The target is a (2Fe-2S)-binding protein from Pseudomonadota.

Target sequence, which may be one domain of the protein: MTKRTIVLMALAEVPVDRGRQCKVEGLDLALFRIGDAAYAIADSCPHQGASLANGKLQGALVSCPAHGLKFDVRTGCSSVSAELRTGNYPVRVIDGQIVLDIEEPQPQGVKEC

Starting antibody Fv, numbered sequentially along each chain: VH: EVQLVQSGAEVKKPGSSVKVSCKASGGTFSDSYISWVRQAPGQGLEWMGGINVDFGTTNYAQKFQGRVTITADESTSTAYMELSSLRSEDTAVYYCAREDFDLDVPSVSWGQGTLVTVSS VL: NFMLTQPHSVSESPGKTVTISCTRSSGSGKLLFYYWYQQRPGSAPTTVIYRNSQRPSGVPDRFSGSIDSSSNSASLTISGLKTEDEADYYCQSLPLDSTEYVFGGGTKLTVL

Here is the predicted structure of the unmutated complex.
């Protein structure tokens, strides 16, 4: 397997107070912008699947639209439970574009919160 | 301070429907989750369902699925619960409860309750 | 489907400490967080613990909440009991594998 770089979207397309959904290579991603940095997590809330990209972003925490569960967009970890998390996909910003490096599409692992 | 004021008591016949209102003041209504909870005489609290106001997402307890409809009107800061096909077992006090997401000290606020009596 | 089990009643003297448990009765799903409500006779509930351990404004610090993830349970602890603490107490939780909140059966606290 060779590593590939996929251009997702311009950083400027991502709102500052919500996320932006991005579907690529069978991944369903929520993209977030904090300053000049971008972050990507799996879009499906691990509770019951609501879109996290549609949630409200305050600082680094996004609120799930269903029940208001909060997730740190930098890690995918929940603020209320170490066992509640979503996938994390490290992205980079290159020339104003958010890029994802993939060899095999998968979350950044399920880290202990 | 968040306050919830519910509509007045109702007496209903079996087979009819009831629609209870819950008017919110304080906080940001759109940044809240509104639950409906009932309590039959001498019994405990029972969750019926709820709505995420900003997104309109509803969740219903399976027991009430198909009989309960929960809505919210952001322009009037009012949530509604409609229960259809009423039976005598639906006699209860119906509460709305509001969870606010964007407060410095998050909480759940409760309405005063609405007695619904179902009798022939 | 599951139940939240609370003791039916508890009693303790003024100035003492009481702990009320709330335990998931069955199933493998974790409970995300717990709420605790106080209800005096004839009154609407009020919230004493929000999402495991947070106290809403106006709730005395003698009320505290805790969870035990290994036993899938929560506890409400009331220290320095006062006669005005006499009420029914309900836990509520949202399971990871459900969109439905569930209440415990309630606990009648008597302060003697």
């Amino acid at each position: 397997m060779t590593k590939r770089t996929i251009v997702l979207m311009a950083l400027a397309e991502v709102p500052v107070d919500r996320g932006r959904q991005c579907k690529v290579e069978g991944l369903d991603l929520a993209l977030f912008r904090i300053g000049d940095a971008a972050y990507a997590i799996a879009d499906s809330c691990p509770h019951q699947g609501a879109s996290l990209a549609n949630g409200k972003l305050q600082g680094a925490l996004v609120s799930c639209p269903a029940h208001g569960l909060k997730f740190d967009v930098r890690t995918g970890c929940s603020s209320v439970s170490a066992e509640l998390r979503t996938g994390n996909y490290p992205v980079r910003v290159i020339d104003g574009q958010i890029v994802l490096d993939i060899e095999e599409p998968q979350p950044q692992g399920v880290k202990e919160c | 301070e968040v306050q919830l004021v519910q509509s007045g008591a109702e007496v209903k016949k079996p087979g009819s429907s009831v629609k209870v209102s819950c008017k919110a003041s304080g906080g940001t209504f759109s940044d809240s989750y509104i639950s409906w909870v009932r309590q039959a005489p001498g019994q405990g609290l029972e969750w019926m369902g709820g709505i995420n106001v900003d997104f309109g997402t509803t969740n219903y307890a399976q027991k009430f699925q198909g009989r309960v409809t929960i809505t919210a009107d952001e322009s009037t800061s009012t949530a509604y619960m409609e229960l259809s096909s009423l039976r005598s077992e639906d006699t209860a006090v119906y509460y709305c409860a509001r969870e606010d997401f964007d407060l410095d000290v998050p909480s759940v606020s409760w309405g005063q309750g609405t007695l619904v009596t179902v009798s022939s | 489907n599951f139940m939240l089990t609370q003791p039916h009643s508890v009693s303790e003297s003024p100035g003492k400490t009481v702990t009320i448990s709330c335990t998931r009765s069955s199933g493998s799903g974790k409970l995300l967080f717990y709420y605790w409500y106080q209800q005096r006779p004839g009154s609407a509930p009020t919230t004493v613990i929000y999402r495991n351990s947070q106290r809403p404004s106006g709730v005395p610090d003698r009320f505290s909440g805790s969870i035990d993830s290994s036993s899938n349970s929560a506890s409400l602890t009331i220290s320095g009991l006062k006669t005005e603490d006499e009420a029914d107490y309900y836990c509520q939780s949202l399971p990871l594998d459900s969109t439905e909140y569930v209440f415990g059966g309630g606990t009648k606290l008597t302060v003697l």

The structures and effects on binding described here, however plausible, are computed predictions and have not been measured.

## Trial 1: light-chain Leu94Gly

The light-chain change Leu94Gly, in CDR-L3, ranks lower than the starting design. Neither design is placed on the target with confidence, so contacts cannot explain the difference. Glycine removes a hydrophobic side chain and loosens the backbone, and either effect could be costly. Leucine stays.

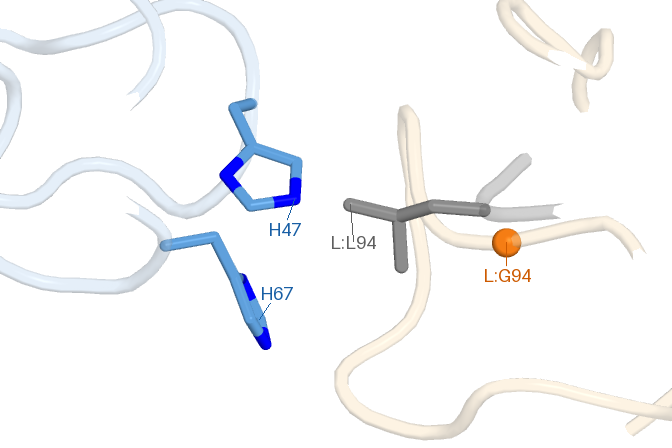
Light-chain Leu94Gly beside target His47 and His67, with the old side chain in gray, the new one in orange and the target's residues in blue. These views use one predicted model apiece and draw its polar contacts as dashes; only those that persist from model to model count as bonds in the text.

## Trial 2: light-chain Leu94Ser

For Leu94Ser, at the same light-chain position, the predicted effect is negative. Again there is no reliable binding geometry to inspect. Serine lacks the unusual flexibility of glycine, so the simplest inference from both trials is that the position benefits from the nonpolar bulk of leucine. The starting design is retained.

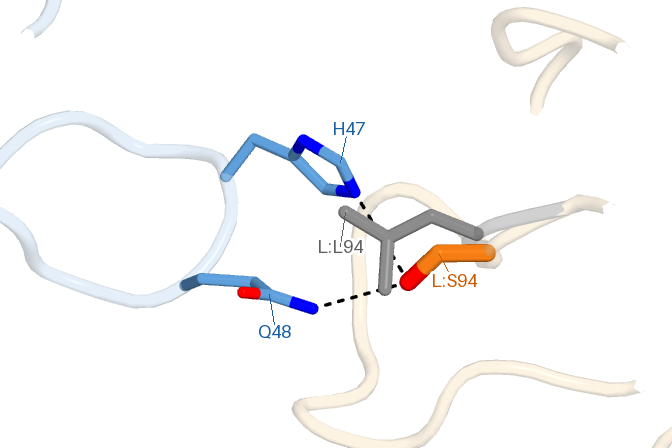
Light-chain Leu94Ser with target His47 and Gln48, the old binder laid onto the new pose.

## Trial 3: heavy-chain positions 33 and 102

With heavy-chain Tyr33Ile in CDR-H1 and Asp102Glu in CDR-H3, the design is more likely to bind, by the model. A defined interface now appears. Heavy-chain Ile33 rests against target His67, while heavy-chain Glu102 only grazes target Lys56, Ser63 and Lys70.

Isoleucine offers the histidine ring a compact nonpolar surface, and the longer glutamate may carry its negative charge closer to the lysines. This trial cannot separate the two contributions. Both changes are carried forward in the best design so far.

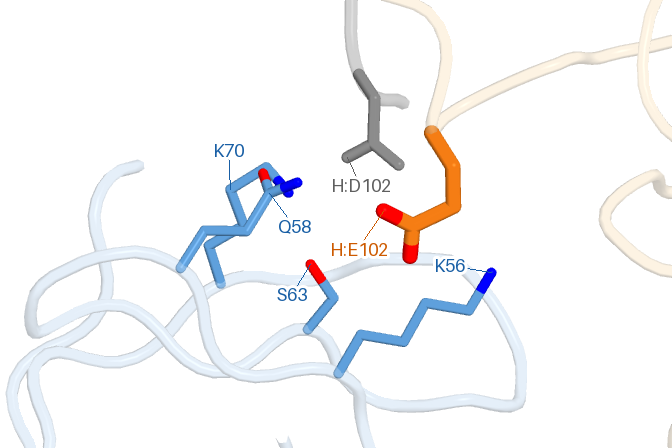
Heavy-chain Asp102Glu with target Lys56, Gln58, Ser63 and Lys70.

## Trial 4: heavy-chain Phe101Leu

Heavy-chain Phe101Leu, in CDR-H3, ranks lower than the best design so far. Phenylalanine lies against target His67 and Gly68, whereas leucine only brushes these residues and target Ser63 and Lys70. Heavy-chain Asn52 also loses its hydrogen bond to the backbone of target Ala66.

In this setting the smaller side chain seems to fill the space poorly, and new packing of heavy-chain Leu103 against target Gln58 and Lys70 apparently does not compensate. The change is dropped.

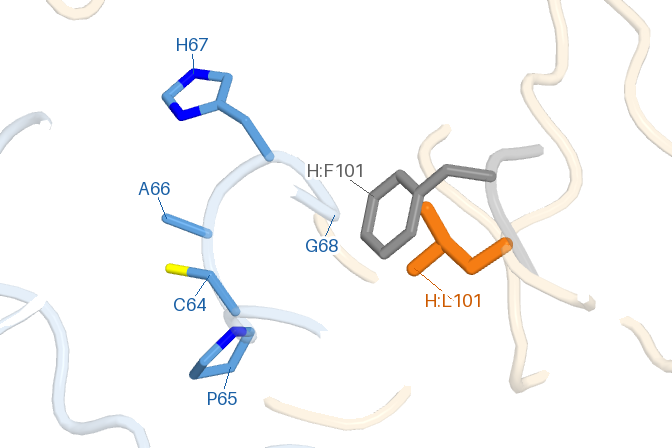
Heavy-chain Phe101Leu with the target segment from Cys64 to Gly68.

## Trial 5: heavy-chain positions 33 and 52

Combining heavy-chain Ile33Gln with Asn52Asp, in CDR-H2, has a strongly negative predicted effect. Before the changes, Ile33 contacts target His67 and Asn52 hydrogen-bonds to the backbone of target Pro65 and Ala66. Afterwards, the complex can no longer be modelled with confidence.

Aspartate lacks the amide with which asparagine donates hydrogen bonds to backbone carbonyls, and glutamine makes a packing position more polar and flexible. Either could contribute, and neither is kept.

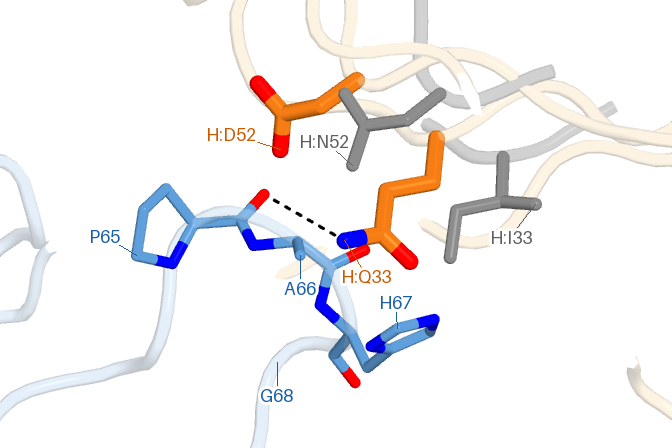
Heavy-chain Asn52Asp and Ile33Gln with target Pro65, Ala66, His67 and Gly68.

## Trial 6: heavy-chain Ile33Tyr

Restoring the original residue through heavy-chain Ile33Tyr makes the design less likely to bind, by the model. Isoleucine sits against target His67, but the tyrosine variant has no dependable placement. This variant differs from the start only by heavy-chain Asp102Glu, so the glutamate alone appears insufficient to establish the interface. Ile33 helps in this background and remains.

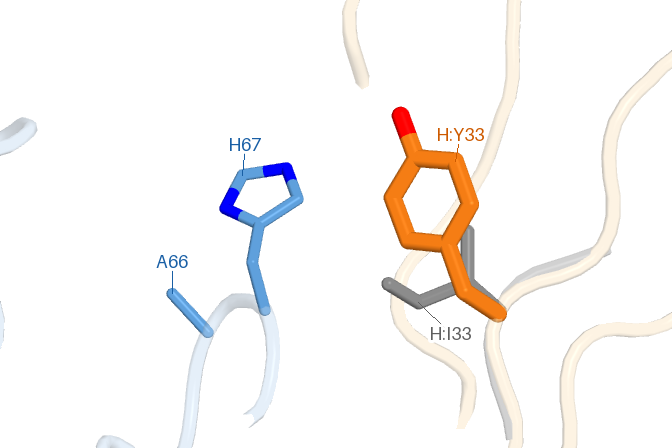
Heavy-chain Ile33Tyr with target Ala66 and His67, the variant laid onto the earlier design's pose.

## Trial 7: changes in CDR-H1, H2 and L3

A variant with heavy-chain Ile33His and Asn52Ile and light-chain Leu96Thr ranks far lower. Its position on the target is uncertain, so only the former contacts offer guidance. Heavy-chain Ile33 and Asn52 engage the target stretch from Pro65 to His67, and light-chain Leu96 leans on target His47 and Leu84.

The changes make both packing residues more polar and remove a hydrogen-bonding amide. Disturbing separate patches at once may explain the size of the drop, although no single change can be blamed. All three are discarded.

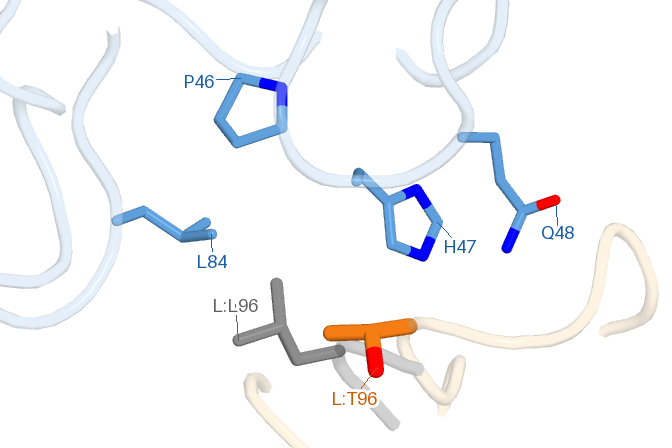
Light-chain Leu96Thr with target Pro46, His47, Gln48 and Leu84.

## Trial 8: changes in CDR-H3, L2 and L3

When heavy-chain Phe101Leu is joined by light-chain Asn52Asp and Thr99Pro, the predicted effect is positive. Heavy-chain Leu101 gives up phenylalanine's packing against target His67, keeps that against Gly68, and forms a backbone hydrogen bond to target Lys70. Light-chain Pro99 preserves threonine's contact with target Gln48 and adds a backbone hydrogen bond to target His67. Light-chain residue 52 has no persistent target contact in either form.

Elsewhere, the backbone of light-chain Leu32 gains a hydrogen bond to target Ser81, while light-chain Lys30 loses its salt bridge to target Glu83. Proline may hold CDR-L3 in a shape suited to the target. Since Phe101Leu alone is unfavorable in trial 4, one or both light-chain changes probably matter. All three pass into the best design so far.

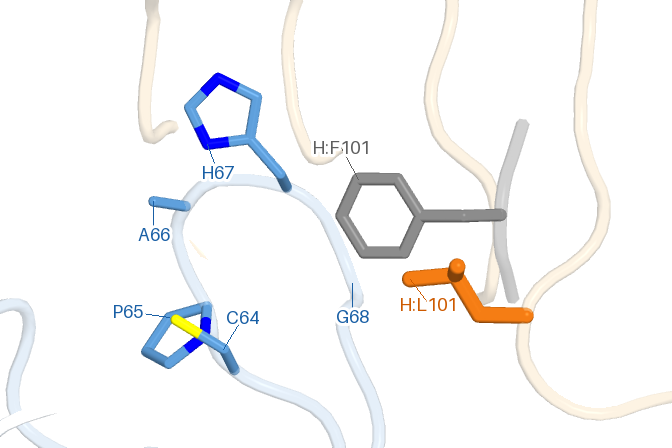
Heavy-chain Phe101Leu with target Cys64, Pro65, Ala66, His67 and Gly68.

## Trial 9: heavy-chain positions 54, 55 and 102

Heavy-chain Asp54Ile, Phe55Asp and Glu102His together leave the design far less likely to bind, by the model. In CDR-H2, Phe55 covers target Asn54, Gly55 and Pro65, a surface that aspartate scarcely reaches. Heavy-chain residue 54 trades a marginal contact with target Lys56 for packing against target Arg18. In CDR-H3, His102 replaces a salt bridge to target Lys56 with a hydrogen bond to target Gln58.

The backbone hydrogen bonds to target Lys70 and Ser81 also disappear. Losing an aromatic cover for glycine and proline is a plausible cost, as is removing acidic groups near a lysine. None of the changes is kept.

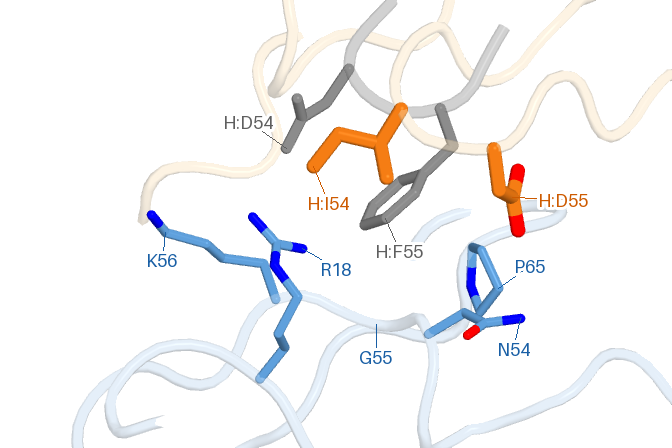
Heavy-chain Phe55Asp and Asp54Ile with target Arg18, Asn54, Gly55, Lys56 and Pro65.

## Trial 10: light-chain Lys30His

The predicted effect of light-chain Lys30His, in CDR-L1, is negative. Lysine lies along target Glu83, whereas histidine makes only glancing contact with target Ser81 and Glu83. The backbone hydrogen bonds to target Ser81 and Lys70 are lost, as is the packing of light-chain Phe33 against target Val80, although heavy-chain Asp54 gains a salt bridge to target Arg18.

A long, positive side chain probably suits the neighboring glutamate better than a shorter, mostly neutral ring. Lysine stays.

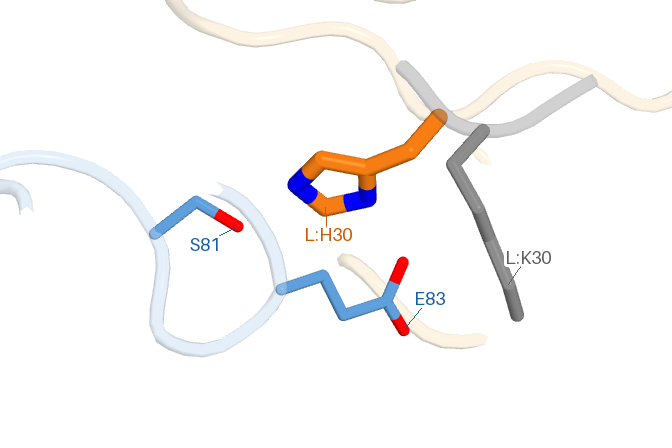
Light-chain Lys30His with target Ser81 and Glu83.

## Trial 11: light-chain positions 32 and 96

The light-chain pair Leu32Ile and Leu96Ala ranks lower. Ile32 still meets target His47 and Leu84 and adds Leu69, but it loses leucine's packing and backbone hydrogen bond with target Ser81. Ala96 keeps only faint contacts, without the earlier backbone hydrogen bond to target Gln48. Heavy-chain Leu101 also loses its bond to target Lys70.

Side chains influence where the backbone sits, so the beta branch of isoleucine or the small size of alanine could disturb these bonds indirectly. Both leucines are retained.

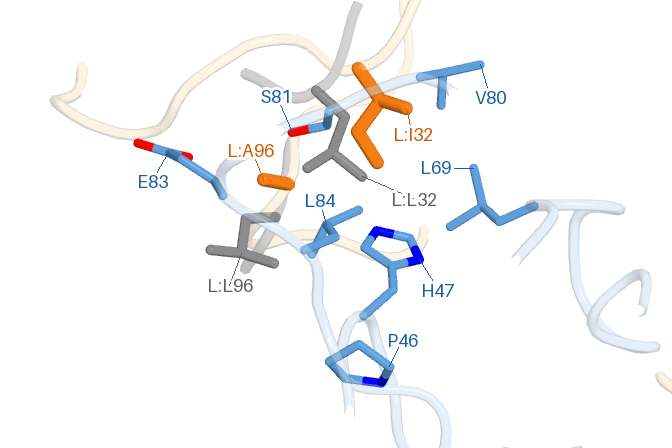
Light-chain Leu32Ile and Leu96Ala with target Pro46, His47, Leu69, Val80, Ser81, Glu83 and Leu84.

## Trial 12: heavy-chain Ile33Tyr

Heavy-chain Ile33Tyr, now applied to the design from trial 8, ranks far higher. Tyrosine contacts target His67, as isoleucine does, and the gains appear at other residues. Heavy-chain Asn59 forms a hydrogen bond to target His67, and the backbone of heavy-chain Glu102 forms one to target Lys70.

The same change is unfavorable in trial 6, so its value depends on the changes adopted in trial 8. One possibility is that replacing heavy-chain Phe101, which also lay against target His67, leaves room for an aromatic ring at position 33. Tyrosine is carried forward in the best design so far.

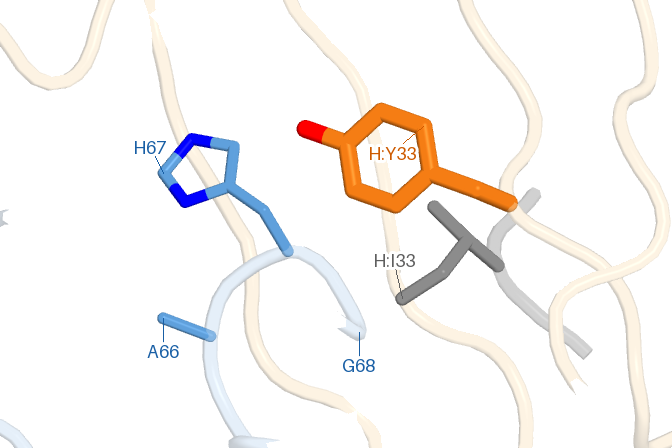
Heavy-chain Ile33Tyr with target Ala66, His67 and Gly68.

## Trial 13: heavy-chain Glu102Asp

With heavy-chain Glu102Asp, the ranking is essentially unchanged. Glutamate rests against target Lys56 and bonds to target Lys70 through its backbone, while aspartate only skims these lysines and target Gln58. The thinner contacts do not explain the even result, though the shared negative charge may matter more here than reach. Glutamate remains.

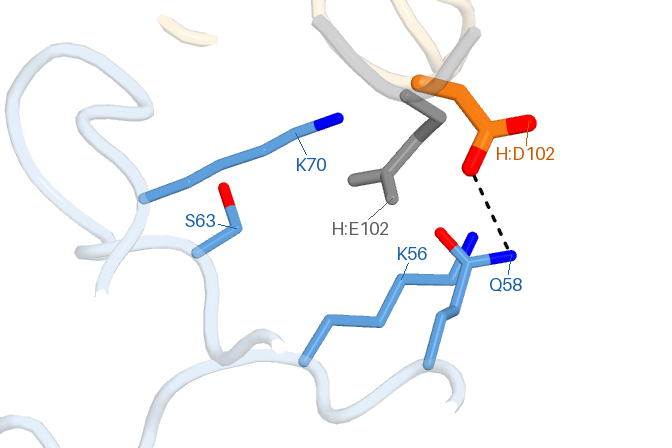
Heavy-chain Glu102Asp with target Lys56, Gln58, Ser63 and Lys70.

## Trial 14: changes in CDR-H1, L1 and L3

Heavy-chain Asp31Asn with light-chain Leu32Ile and Asp97Ser gives a design that is less likely to bind, by the model. At heavy-chain position 31, a salt bridge to target Lys56 becomes a hydrogen bond from a neutral amide. Light-chain Ile32 keeps the packing against target His47 and Leu84 but again lacks the backbone bond to target Ser81. Light-chain residue 97 stays at the fringe of target Gln48.

Heavy-chain Glu102 also loses its backbone bond to target Lys70. The missing charge and the recurring loss at target Ser81 are both credible causes, though neither is isolated. The changes are dropped.

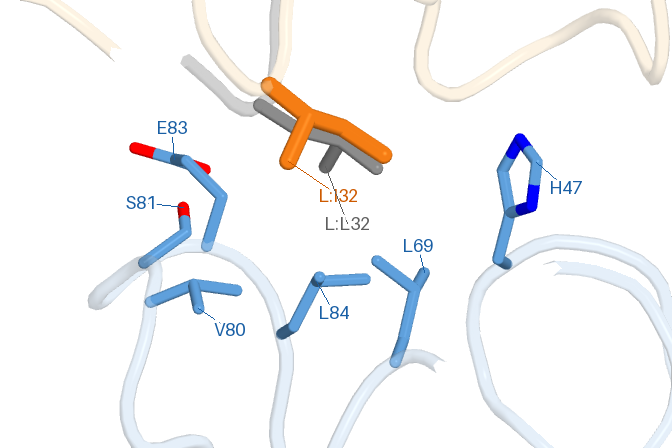
Light-chain Leu32Ile with target His47, Leu69, Val80, Ser81, Glu83 and Leu84.

## Trial 15: changes in CDR-H1 and L3

For heavy-chain Tyr33Phe with light-chain Asp97Thr and Pro99Asp, the predicted effect is negative. Contacts at the changed positions do not account for it. Heavy-chain Phe33 still meets target His67, and light-chain Thr97 gains a backbone hydrogen bond to target Gln48. Light-chain Asp99 keeps proline's contacts and adds packing against target His67.

However, heavy-chain Asn59 disengages from target His67, and heavy-chain Glu102 loses its backbone bond to target Lys70. The tyrosine hydroxyl or the rigid proline may help organize these interactions. None of the changes is adopted.

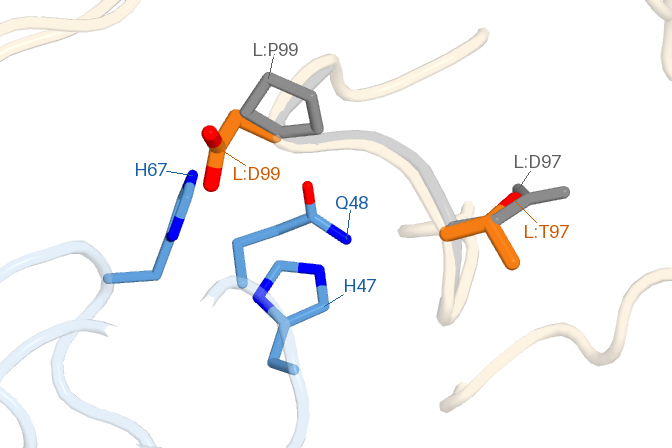
Light-chain Pro99Asp and Asp97Thr with target His47, Gln48 and His67.

## Trial 16: heavy-chain Asn52Leu

Heavy-chain Asn52Leu ranks about level with the best design so far. Leucine exchanges a hydrogen bond to the backbone of target Pro65 for packing against target Pro65, His67 and Gly68. Heavy-chain Leu101 and Glu102 lose their backbone bonds to target Lys70, but salt bridges form from heavy-chain Asp54 to target Lys56 and from heavy-chain Glu102 to target Lys70.

The gains and losses appear to balance, which suggests that the amide is not essential in this background. Asparagine is retained.

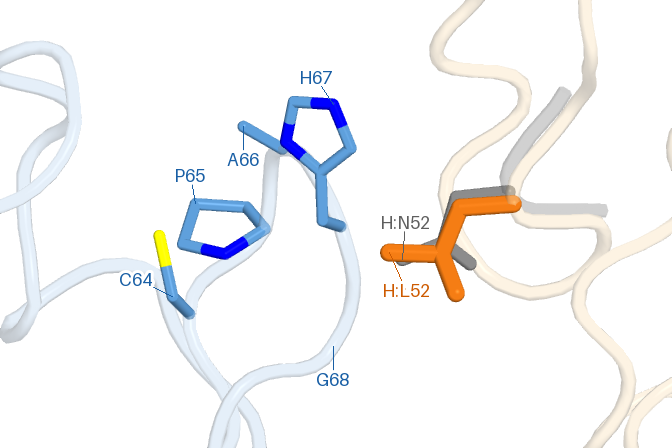
Heavy-chain Asn52Leu with the target segment from Cys64 to Gly68.

## The final design and what the predictions favor

The best design overall comes from trial 12. It ranks far higher than the start and has a confidently predicted interface. It carries heavy-chain Phe101Leu and Asp102Glu and light-chain Asn52Asp and Thr99Pro, with heavy-chain position 33 returned to its original tyrosine.

Final sequence: VH: EVQLVQSGAEVKKPGSSVKVSCKASGGTFSDSYISWVRQAPGQGLEWMGGINVDFGTTNYAQKFQGRVTITADESTSTAYMELSSLRSEDTAVYYCAREDLELDVPSVSWGQGTLVTVSS VL: NFMLTQPHSVSESPGKTVTISCTRSSGSGKLLFYYWYQQRPGSAPTTVIYRDSQRPSGVPDRFSGSIDSSSNSASLTISGLKTEDEADYYCQSLPLDSPEYVFGGGTKLTVL

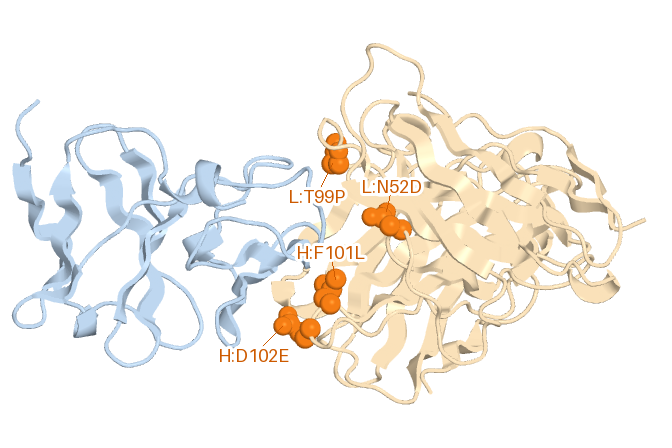
The whole final complex, with the target in pale blue, the binder in pale orange and the side chains that differ from the start as orange spheres.

The predictions favor a binder that surrounds target His67 and its loop. Heavy-chain Tyr33 and Asn59 and light-chain Leu94 and Pro99 meet the histidine, while heavy-chain Asn52, Thr57 and Asn59 hydrogen-bond to the adjacent target backbone. Heavy-chain Phe55 supplies an aromatic face for target Gly55 and Pro65. The preferences here are coupled: isoleucine is favored over tyrosine at heavy-chain position 33 in the earlier background, but tyrosine is favored once heavy-chain Leu101 and light-chain Asp52 and Pro99 are present.

Near target Lys56 and Lys70, the predictions favor acidic side chains at heavy-chain positions 31 and 102, with either aspartate or glutamate serving at 102. Around target His47 and the stretch from Val80 to Leu84, they favor leucine at light-chain positions 32 and 96 and lysine at light-chain position 30. Light-chain Phe33 and Arg51 cover target Val80, and the CDR-L3 backbone bonds to target His47 and Gln48.

The predictions disfavor small residues at light-chain position 94, at least in the starting background, and histidine at light-chain position 30. On the less direct evidence of combined changes, they also disfavor isoleucine at light-chain position 32, glutamine or histidine at heavy-chain position 33, aspartate in place of heavy-chain Phe55, and removal of the negative charges facing the target's lysines.